Designing a Nanobody Interface Against a DUF6314 Family Protein

The site studied here poses a mixed chemical problem. The target, a DUF6314 family protein from Rhodobacterales, presents a crowd of arginines (Arg55, Arg58, Arg59, Arg77, Arg122) beside acidic Glu57 and Asp75, with nonpolar or aromatic surface (Ile54, Phe73, Cys95, Tyr100) and prolines (Pro97, Pro121) in between. A binder must match charge in some places and bury grease in others. The binder is a nanobody, numbered sequentially along its chain. Both the structures and the effects on binding come from a structure prediction model; none is measured.

Target sequence: MSAFQGRWLFRRQVCDSNGVVTARAEGTLSFTPDRDGLEAMEISDLRLPGQAPIRGERRTLWRQDGAGIAVFFGDGRPFHRFDPSAEQPGARHDCAPDLYRVIYDFSAWPIWSSCWRVTGPRKDYVMRSRHARDSAALASDGESGQDKKNRQETWEWPEQ
Starting nanobody: QVQLQESGGGLVQAGGSLRLSCAASGSTVEPTKMGWYRQAPGKLRELVAAIFKDDLKLYADSVKGRFTISRDNAKNTVYLQMNSLKAEDTAVYYCNAEIVRNDRLYDYWGQGTQVTVSS

Backbone model:
């Protein structure tokens, strides 16, 4: 868990069920010590076509839970749990009326990614985020977006 | 029936602060989103800030760093702390709640509360 500590730069794409990019975001994700775990503060600039930028913020609390990591919202409600050492780390979270599912990829550490699939009455989208440590992110982005998309689209979603 | 009750508006000098409150009543289902929109004369209603059930907070670029949205889940109440107010913040502020029931989205709006920032 301590390997996450510090400041990360990220880029994010949101795609609808047809694979069309409907939003892009970039920002920072900062992990700082909090009790016996970490506090994660995400700050994003969200860009929607034809609209002014929107600032997004979300705080989560990360706690060691055996071999896994338990993640909570900033107000202490449970969010999800994943095992970072699993072959394909992932989780499911019911946020009625929506279902959130995530797959993490730590295989290229310290570059790591998340892919969230969100489904519900008014939602059907995939949100992909790629993270790099602050000192390296913009200078080291050498892979094409198509290559990253192809690799991520082969993920299997968790059943639970 | 769902009702939204706003409070906290008024007249304030530039650089000052106000805190808006909005209490939702009449629903047993937690809103998926609560937030604040504003409308100045001759302009379209625009998002100011929103807070989602998953604790995501969104802010219009014009208010980031000055306004803070928060909520009390036990009271179904959302708050907007407005600091460093500018004349351009003058508007009627409307509380909004989105509730999903039976796979349908219902939007509820307050009556609005006037915020006036004098130079």
């Amino acid at each position: 868990m301590s390997a996450f500590q510090g400041r990360w730069l990220f880029r994010r794409q949101v795609c609808d069920s047809n694979g069309v990019v409907t939003a892009r975001a970039e920002g920072t994700l900062s992990f700082t010590p909090d009790r016996d775990g970490l506090e994660a503060m995400e700050i994003s600039d969200l860009r929607l076509p034809g609209q002014a930028p929107i600032r997004g913020e979300r705080r989560t609390l990360w706690r060691q839970d055996g071999a896994g990591i338990a993640v909570f919202f900033g107000d202490g409600r449970p969010f999800h749990r994943f095992d970072p050492s699993a072959e394909q780390p992932g989780a499911r979270h019911d946020c009625a009326p929506d279902l959130y599912r995530v797959i993490y990829d730590f295989s290229a550490w310290p570059i790591w990614s998340s892919c969230w699939r969100v489904t519900g009455p008014r939602k059907d989208y995939v949100m992909r985020s790629r993270h790099a440590r602050d000192s390296a992110a913009l200078a080291s982005d050498g892979e094409s977006g198509q290559d990253k998309k192809n690799r991520q689209e082969t993920w299997e979603w968790p059943e639970q | 029936q769902v009702q939204l009750q706003e409070s906290g508006g008024g007249l304030v000098q530039a650089g000052g602060s106000l805190r808006l409150s909005c209490a939702a009543s009449g629903s047993t289902v937690e809103p998926t989103k609560m937030g604040w929109y504003r409308q100045a004369p001759g302009k379209l209603r625009e998002l100011v800030a929103a807070i989602f059930k998953d604790d995501l907070k969104l802010y219009a670029d014009s208010v980031k760093g000055r306004f803070t949205i928060s909520r009390d889940n036990a009271k179904n109440t959302v708050y907007l702390q407005m600091n460093s107010l500018k004349a351009e913040d003058t508007a009627v502020y409307y509380c909004n709640a989105e509730i999903v029931r039976n796979d349908r989205l219902y939007d509820y709006w307050g009556q609005g509360t006037q915020v006036t920032v004098s130079s």

In the starting model, the second binding loop (CDR2, residues 53 to 59) does most of the work. Lys53 reaches Cys95 and Ala96, Asp54 forms a salt bridge with Arg58, and Lys57 and Tyr59 pair backbone to backbone with target Glu57 and Arg55. The third loop (CDR3) adds contacts to Pro97, Pro121 and Arg122. Each variant below is compared with the incumbent, the best design so far.

1. Asp55Thr/Leu105Gln is predicted to make binding stronger. In CDR2, Asp55 packs on target Phe73 with its negative charge near Asp75; Thr55 is uncharged and packs on Asp75 instead. In CDR3, Leu105 packs on Arg122, while Gln105 scarcely meets it. Lys53 and Asp54 also lose some contacts, so the contacts do not explain the gain, and the two replacements cannot be separated. Both are carried forward.

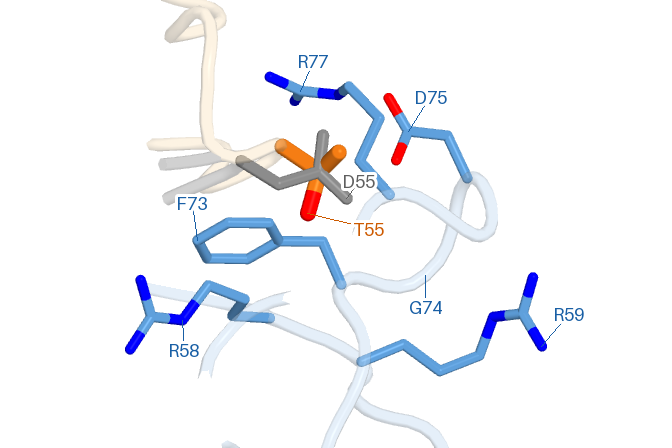
Close-up of Asp55Thr, old side chain gray and new one orange, with target residues Arg58, Arg59, Phe73, Gly74, Asp75 and Arg77 in blue. The close-ups each come from a single predicted structure, whose polar contacts are dashed; some don't hold up in repeat predictions, and the text doesn't count them.

2. Predicted affinity for the Thr55Ala/Tyr59Arg variant goes down, and by a wide margin. Ala55 is too short to do more than graze the target. Tyr59, at the end of CDR2, packs on target Glu57; Arg59 keeps the backbone pairing with Arg55 and gains a salt bridge with Glu57, but sits close to the like charge of Arg55. Perhaps the salt bridge does not repay the loss of tyrosine's packing. The incumbent stays.

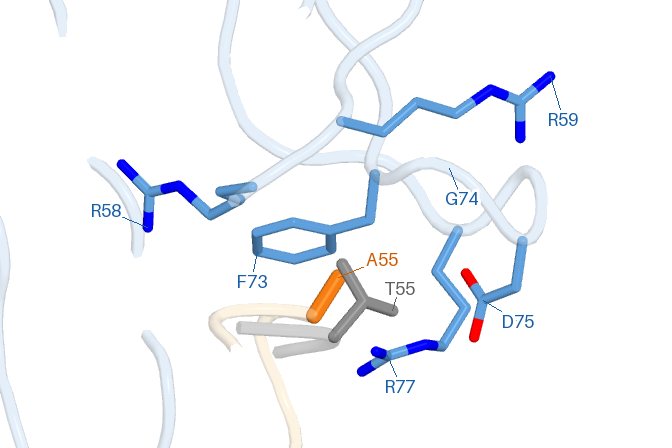
Close-up of Thr55Ala, with target residues Arg58, Arg59, Phe73, Gly74, Asp75 and Arg77.

3. Binding strength for the Leu56Ala/Lys57Val variant seems much lower than for the incumbent, by prediction. Yet Ala56 still packs on target Arg58, as Leu56 does, and Val57 keeps the backbone pairing with Glu57 while adding packing there. The listed contacts therefore do not account for the drop. One possibility is that alanine simply offers less nonpolar surface than leucine. The variant is dropped.

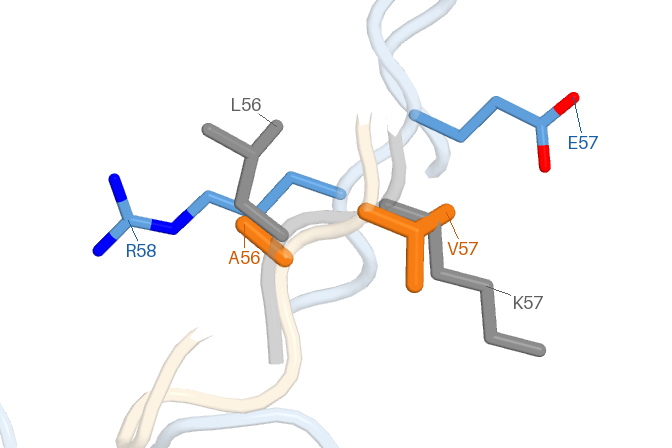
Close-up of Leu56Ala and Lys57Val, with target residues Glu57 and Arg58.

4. With Thr55Glu/Lys57Ile, the modelled binder appears to bind the target less tightly. Glu55 packs on Phe73 and Asp75 and forms a salt bridge with Arg77, though its charge also lies near that of Asp75. Ile57 keeps the backbone pairing with Glu57 but gives up lysine's positive charge beside that acidic residue, which may be part of the cost. The incumbent is unchanged.

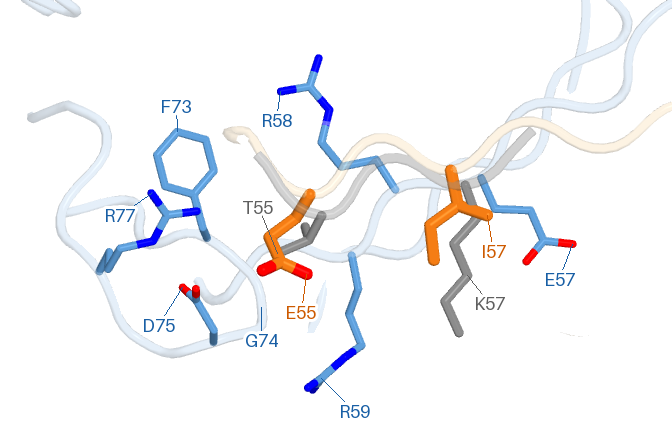
Close-up of Thr55Glu and Lys57Ile, with target residues Glu57, Arg58, Arg59, Phe73, Gly74, Asp75 and Arg77.

5. It seems, from the prediction, that the Phe52His/Asp107Ser variant binds the target about as strongly as the incumbent. Neither position, one in CDR2 and one in CDR3, has a steady contact with the target before or after the change. That probably explains the small effect. The only shift is elsewhere: binder Asp61 comes near the like charge of target Asp45. The variant is not carried forward.

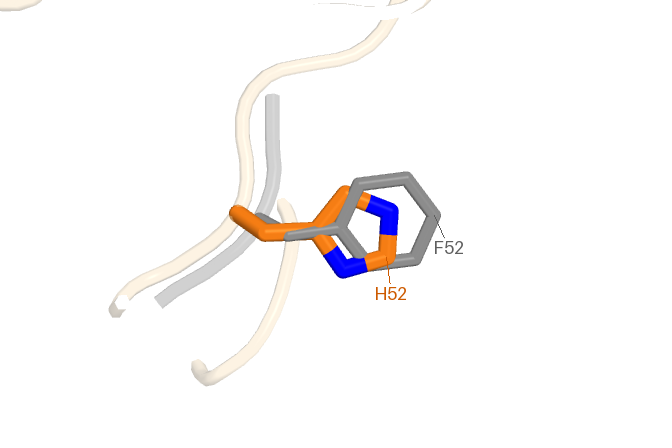
Close-up of Phe52His, with no target residue close enough to be drawn.

6. If Leu58Ile/Arg104Pro is made, binding to the target is likely to be far poorer, according to the model. Leu58, in CDR2, packs on target Ile54; Arg104, in CDR3, has no steady contact. The model cannot place the variant with confidence, so new contacts cannot be read. Proline's rigidity may disturb the CDR3 loop, but isoleucine could equally be at fault. The incumbent stays.

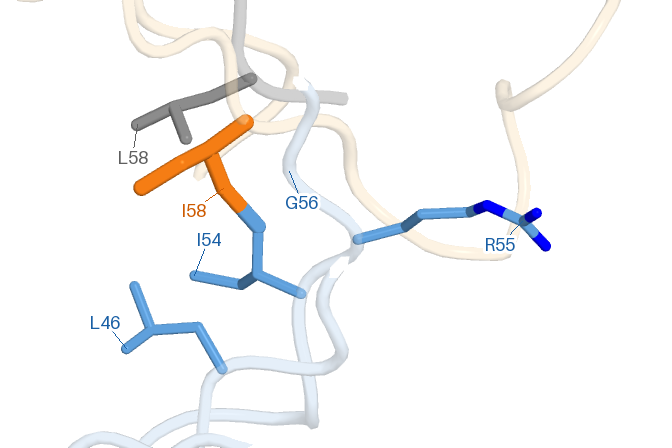
Close-up of Leu58Ile, with target residues Leu46, Ile54, Arg55 and Gly56.

7. Phe52Thr/Asp54Val is predicted to make binding stronger. Position 52 still has no steady contact. At 54, Asp gives up its salt bridge with target Arg58, while Val54 bonds to Arg58 through its backbone and packs on Phe73, Cys95 and Tyr100. Lys53 regains its packing on Cys95 and its side-chain hydrogen bond to the backbone of Ala96, and Thr55 shifts from Asp75 to Phe73. A nonpolar side chain plausibly suits this greasy patch better than a charged one. Both replacements join the incumbent.

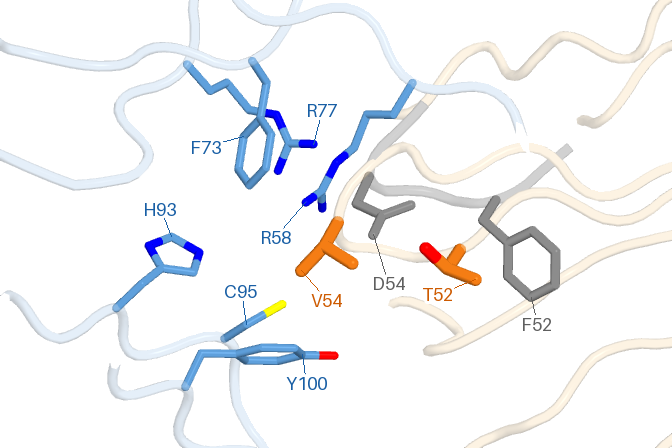
Close-up of Phe52Thr and Asp54Val, with target residues Arg58, Phe73, Arg77, His93, Cys95 and Tyr100.

8. Predicted affinity for the Leu58Phe/Asp103Ser variant goes down. Phe58 keeps leucine's packing on target Ile54 and extends it to Leu46, so lost contact at 58 is not the explanation. In CDR3, Asp103 packs on Pro121, whereas Ser103 hardly meets it; the smaller side chain may leave that proline poorly covered. The variant is set aside.

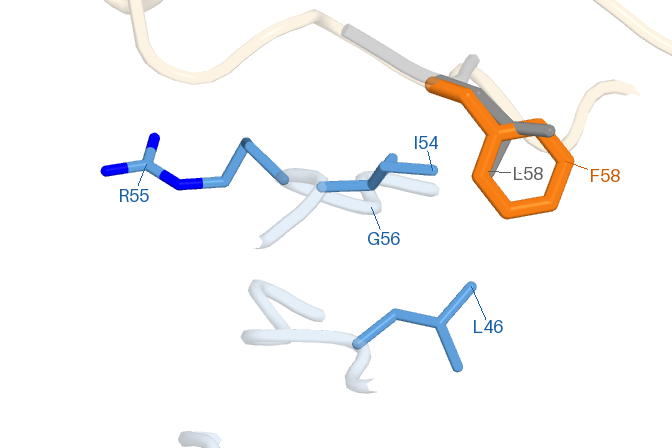
Close-up of Leu58Phe, with target residues Leu46, Ile54, Arg55 and Gly56.

9. Binding strength for the Thr55Arg/Leu56Val variant seems far lower than for the incumbent in the model. Thr55 packs on target Phe73 and Leu56 on Arg58, but the variant's own placement is too uncertain to show what replaces these contacts. Arg55 would bring positive charge towards a region already holding Arg58 and Arg77, a likely source of repulsion. The incumbent stands.

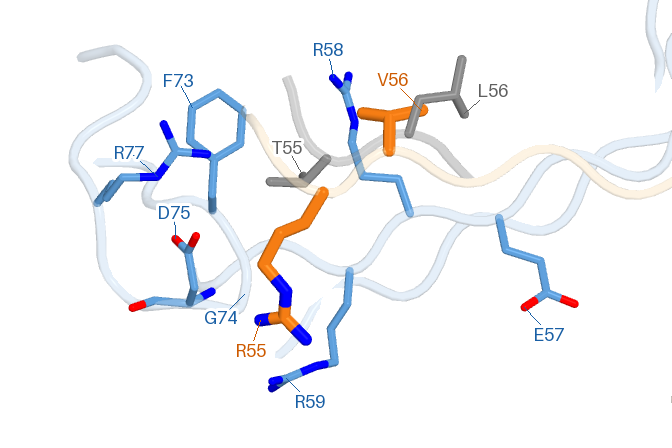
Close-up of Thr55Arg and Leu56Val, laid onto the earlier design's pose, with target residues Glu57, Arg58, Arg59, Phe73, Gly74, Asp75 and Arg77.

10. With Thr55Ile/Tyr59Trp, the modelled binder appears to bind the target much less tightly. Ile55 still packs on Phe73. Trp59 keeps the backbone pairing with target Arg55 and the packing on Glu57, but loses tyrosine's packing on Arg55, which may matter. Elsewhere, Leu47 gains packing on Ile54 and Asp103 loses Pro121. The variant is not kept.

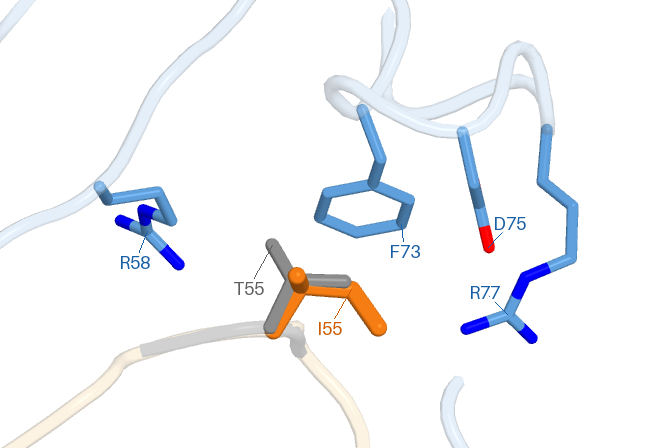
Close-up of Thr55Ile, with target residues Arg58, Phe73, Asp75 and Arg77.

11. It seems, from the prediction, that the Thr55Asp/Asp103Thr variant binds the target more strongly than the incumbent. Asp55, the starting residue again, packs on Phe73 as Thr55 does, with its charge near target Asp75. Thr103 keeps aspartate's packing on Pro121, and Val100 now packs on Arg122. An uncharged side chain may suit a proline better, though the pair cannot be untangled. Both replacements are carried forward.

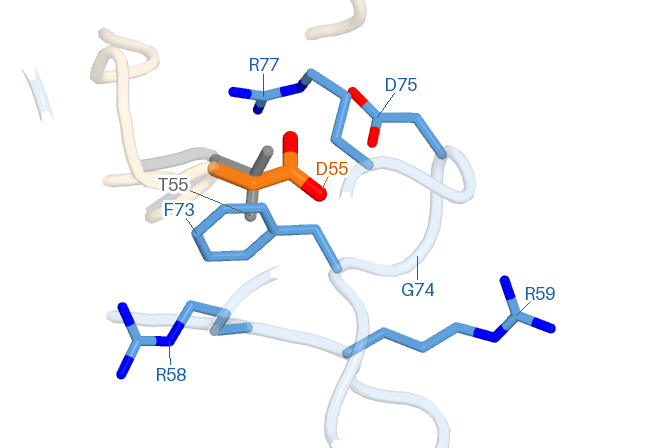
Close-up of Thr55Asp, with target residues Arg58, Arg59, Phe73, Gly74, Asp75 and Arg77.

12. If Leu56Met/Tyr59Trp is made, binding to the target is likely to be far poorer, by prediction. Met56 packs on target Gly56, Glu57 and Arg58, which Leu56 only brushes in the incumbent. Trp59 again keeps its backbone pairing and Glu57 but loses Arg55, and Val100 lets go of Pro121 and Arg122. The added contact at 56 evidently does not offset these losses. The incumbent stays.

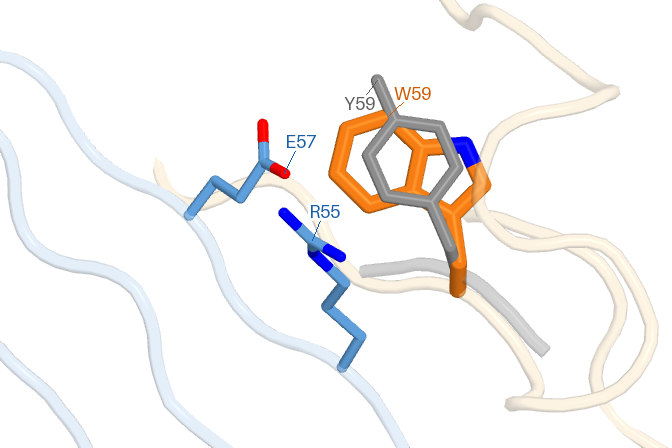
Close-up of Tyr59Trp, with target residues Arg55 and Glu57.

13. Lys53Ile/Leu58Trp is predicted to make binding much weaker. Lys53 bonds to target Arg77 through its backbone, packs on Cys95, and uses its side chain to hydrogen-bond the backbone of Ala96. Leu58 packs on Ile54. The variant has no reliable placement, so its contacts are unknown. Isoleucine's side chain cannot make lysine's hydrogen bond, which may contribute, as may the bulk of Trp58. The variant is dropped.

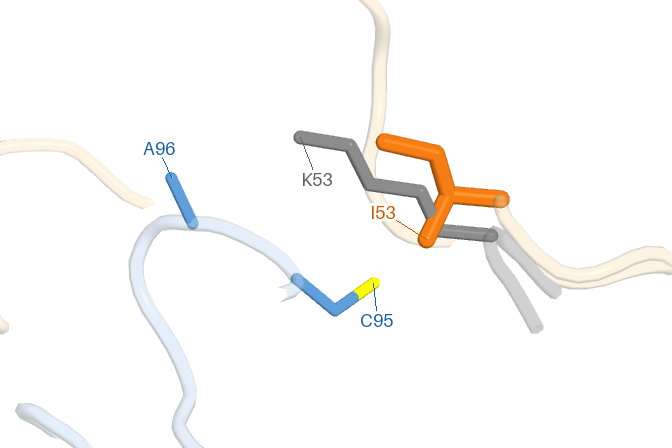
Close-up of Lys53Ile, laid onto the earlier design's pose, with target residues Cys95 and Ala96.

14. Predicted affinity for the Leu56Phe/Tyr59Leu variant goes down. Phe56 packs on target Gly56, Glu57 and Arg58 and reaches Trp155. Leu59 keeps the backbone pairing and the packing on Glu57 but not that on Arg55. Losing tyrosine's aromatic ring beside this arginine may outweigh the extra contact at 56. The incumbent is unchanged.

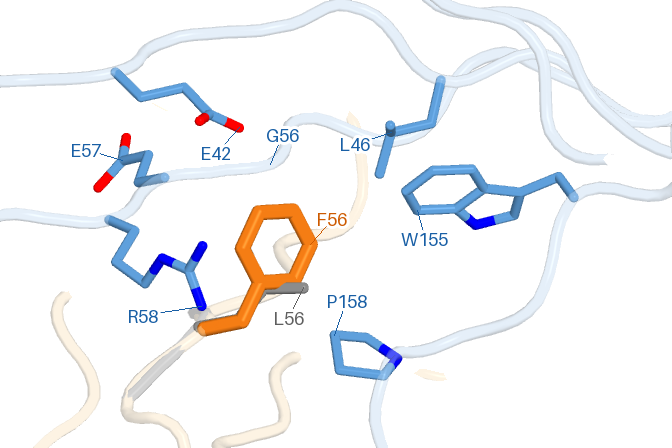
Close-up of Leu56Phe, with target residues Glu42, Leu46, Gly56, Glu57, Arg58, Trp155 and Pro158.

15. Binding strength for the Lys57Gln/Leu58His variant seems far lower than for the incumbent in the model. Gln57 keeps the backbone pairing with target Glu57 but not lysine's charge. His58 trades packing on Ile54 for a side-chain hydrogen bond to the backbone of Arg55. Polar histidine is probably a poor match for Ile54, but the whole binder also sits differently, so no single cause can be isolated. The variant is not kept.

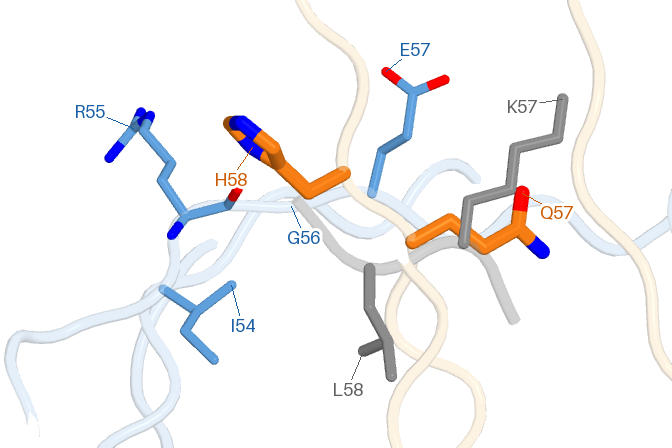
Close-up of Lys57Gln and Leu58His, with target residues Ile54, Arg55, Gly56 and Glu57.

16. With Tyr59His/Gln105Tyr, the modelled binder appears to bind the target less tightly. Tyr105 gains much: packing on Pro97, Pro121 and Arg122, a hydrogen bond to target Asp98, and a backbone bond to Arg122. Binder Glu98 and Asp107 add salt bridges with Arg122, while Thr32 and Val100 lose contacts. His59 keeps only the backbone pairing, and its lost packing on Arg55 and Glu57 may explain the deficit. The incumbent stays.

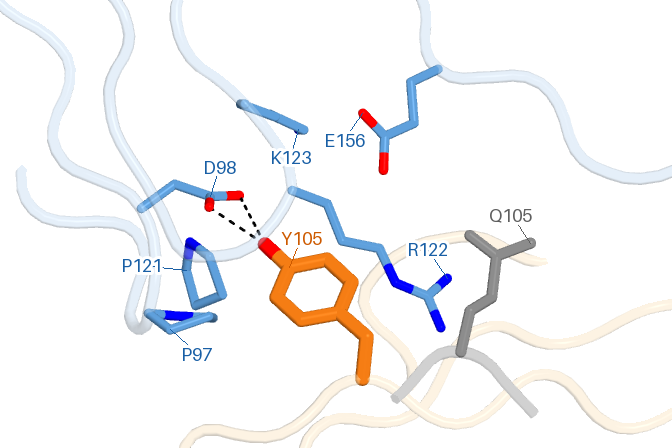
Close-up of Gln105Tyr, with target residues Pro97, Asp98, Pro121, Arg122, Lys123 and Glu156.

17. It seems, from the prediction, that the Leu56Trp/Leu58Asp variant binds the target less strongly than the incumbent. Trp56 spreads over target Glu42, Ser44, Gly56, Glu57 and Arg58. Asp58 still packs on Ile54, but a charged group against a nonpolar side chain is a plausible liability. The variant is set aside.

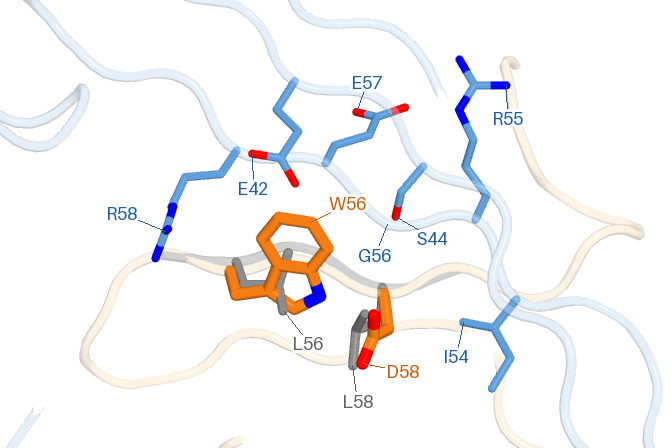
Close-up of Leu56Trp and Leu58Asp, with target residues Glu42, Ser44, Ile54, Arg55, Gly56, Glu57 and Arg58.

18. If Val54Leu/Tyr59Arg is made, binding to the target is likely to be poorer, by prediction. Leu54 still packs on Phe73, Cys95 and Tyr100 but loses the backbone bond to target Arg58. Arg59 forms a salt bridge with Glu57 and keeps the backbone pairing, yet loses tyrosine's packing on Arg55 and Glu57, a likely cost. Lys53 also loses its bond to Ala96. The incumbent is retained.

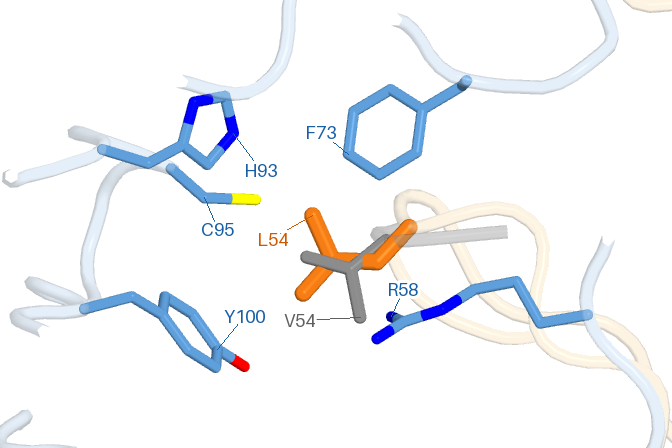
Close-up of Val54Leu, with target residues Arg58, Phe73, His93, Cys95 and Tyr100.

The best design overall is therefore the variant from paragraph 11. It differs from the start by Phe52Thr, Asp54Val, Asp103Thr and Leu105Gln, and its predicted binding is far stronger than that of the starting nanobody.

Final nanobody: QVQLQESGGGLVQAGGSLRLSCAASGSTVEPTKMGWYRQAPGKLRELVAAITKVDLKLYADSVKGRFTISRDNAKNTVYLQMNSLKAEDTAVYYCNAEIVRNTRQYDYWGQGTQVTVSS

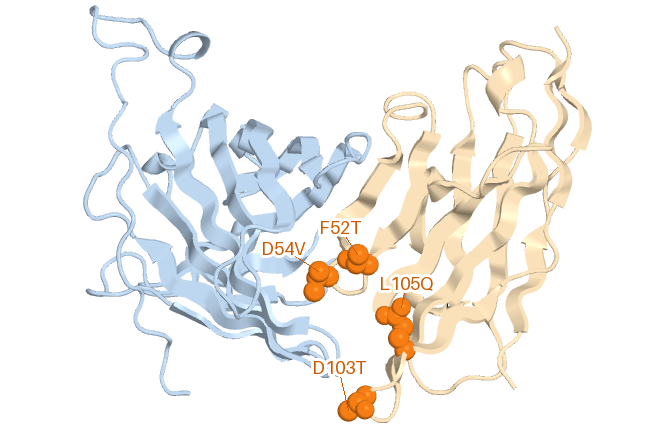
The whole final complex, target pale blue and binder pale orange, with the side chains that differ from the start as orange spheres.

What does this target want from a binder? The predictions favor a CDR2 that carries the interface. Tyr59 is the most consistent lesson: arginine, tryptophan, leucine and histidine all fare worse there, always alongside a second replacement, even though each keeps the backbone pairing with Arg55. Leu58 facing Ile54 is likewise best left nonpolar and unchanged, and neither smaller nor larger side chains improve on Leu56. Lys57 is favored beside Glu57, and Lys53 beside Cys95 and Ala96, though the evidence for Lys53 is a single paired variant.

At position 54, the predictions favor a compact nonpolar side chain against Phe73, Cys95 and Tyr100. Position 55 depends on its surroundings: threonine and aspartate each appear in improved designs, while alanine, isoleucine, glutamate and arginine appear only in poorer ones. In CDR3, threonine at 103 looks suitable against Pro121, and glutamine at 105 is acceptable near Arg122. Position 52 touches nothing steadily and seems tolerant.

The habit to avoid is counting contacts. Several variants gain packing or salt bridges and are still predicted to bind less well, so a new contact is worth little if it costs Tyr59 or the nonpolar match at 58. Because every variant pairs two replacements, these remain leanings to test one change at a time.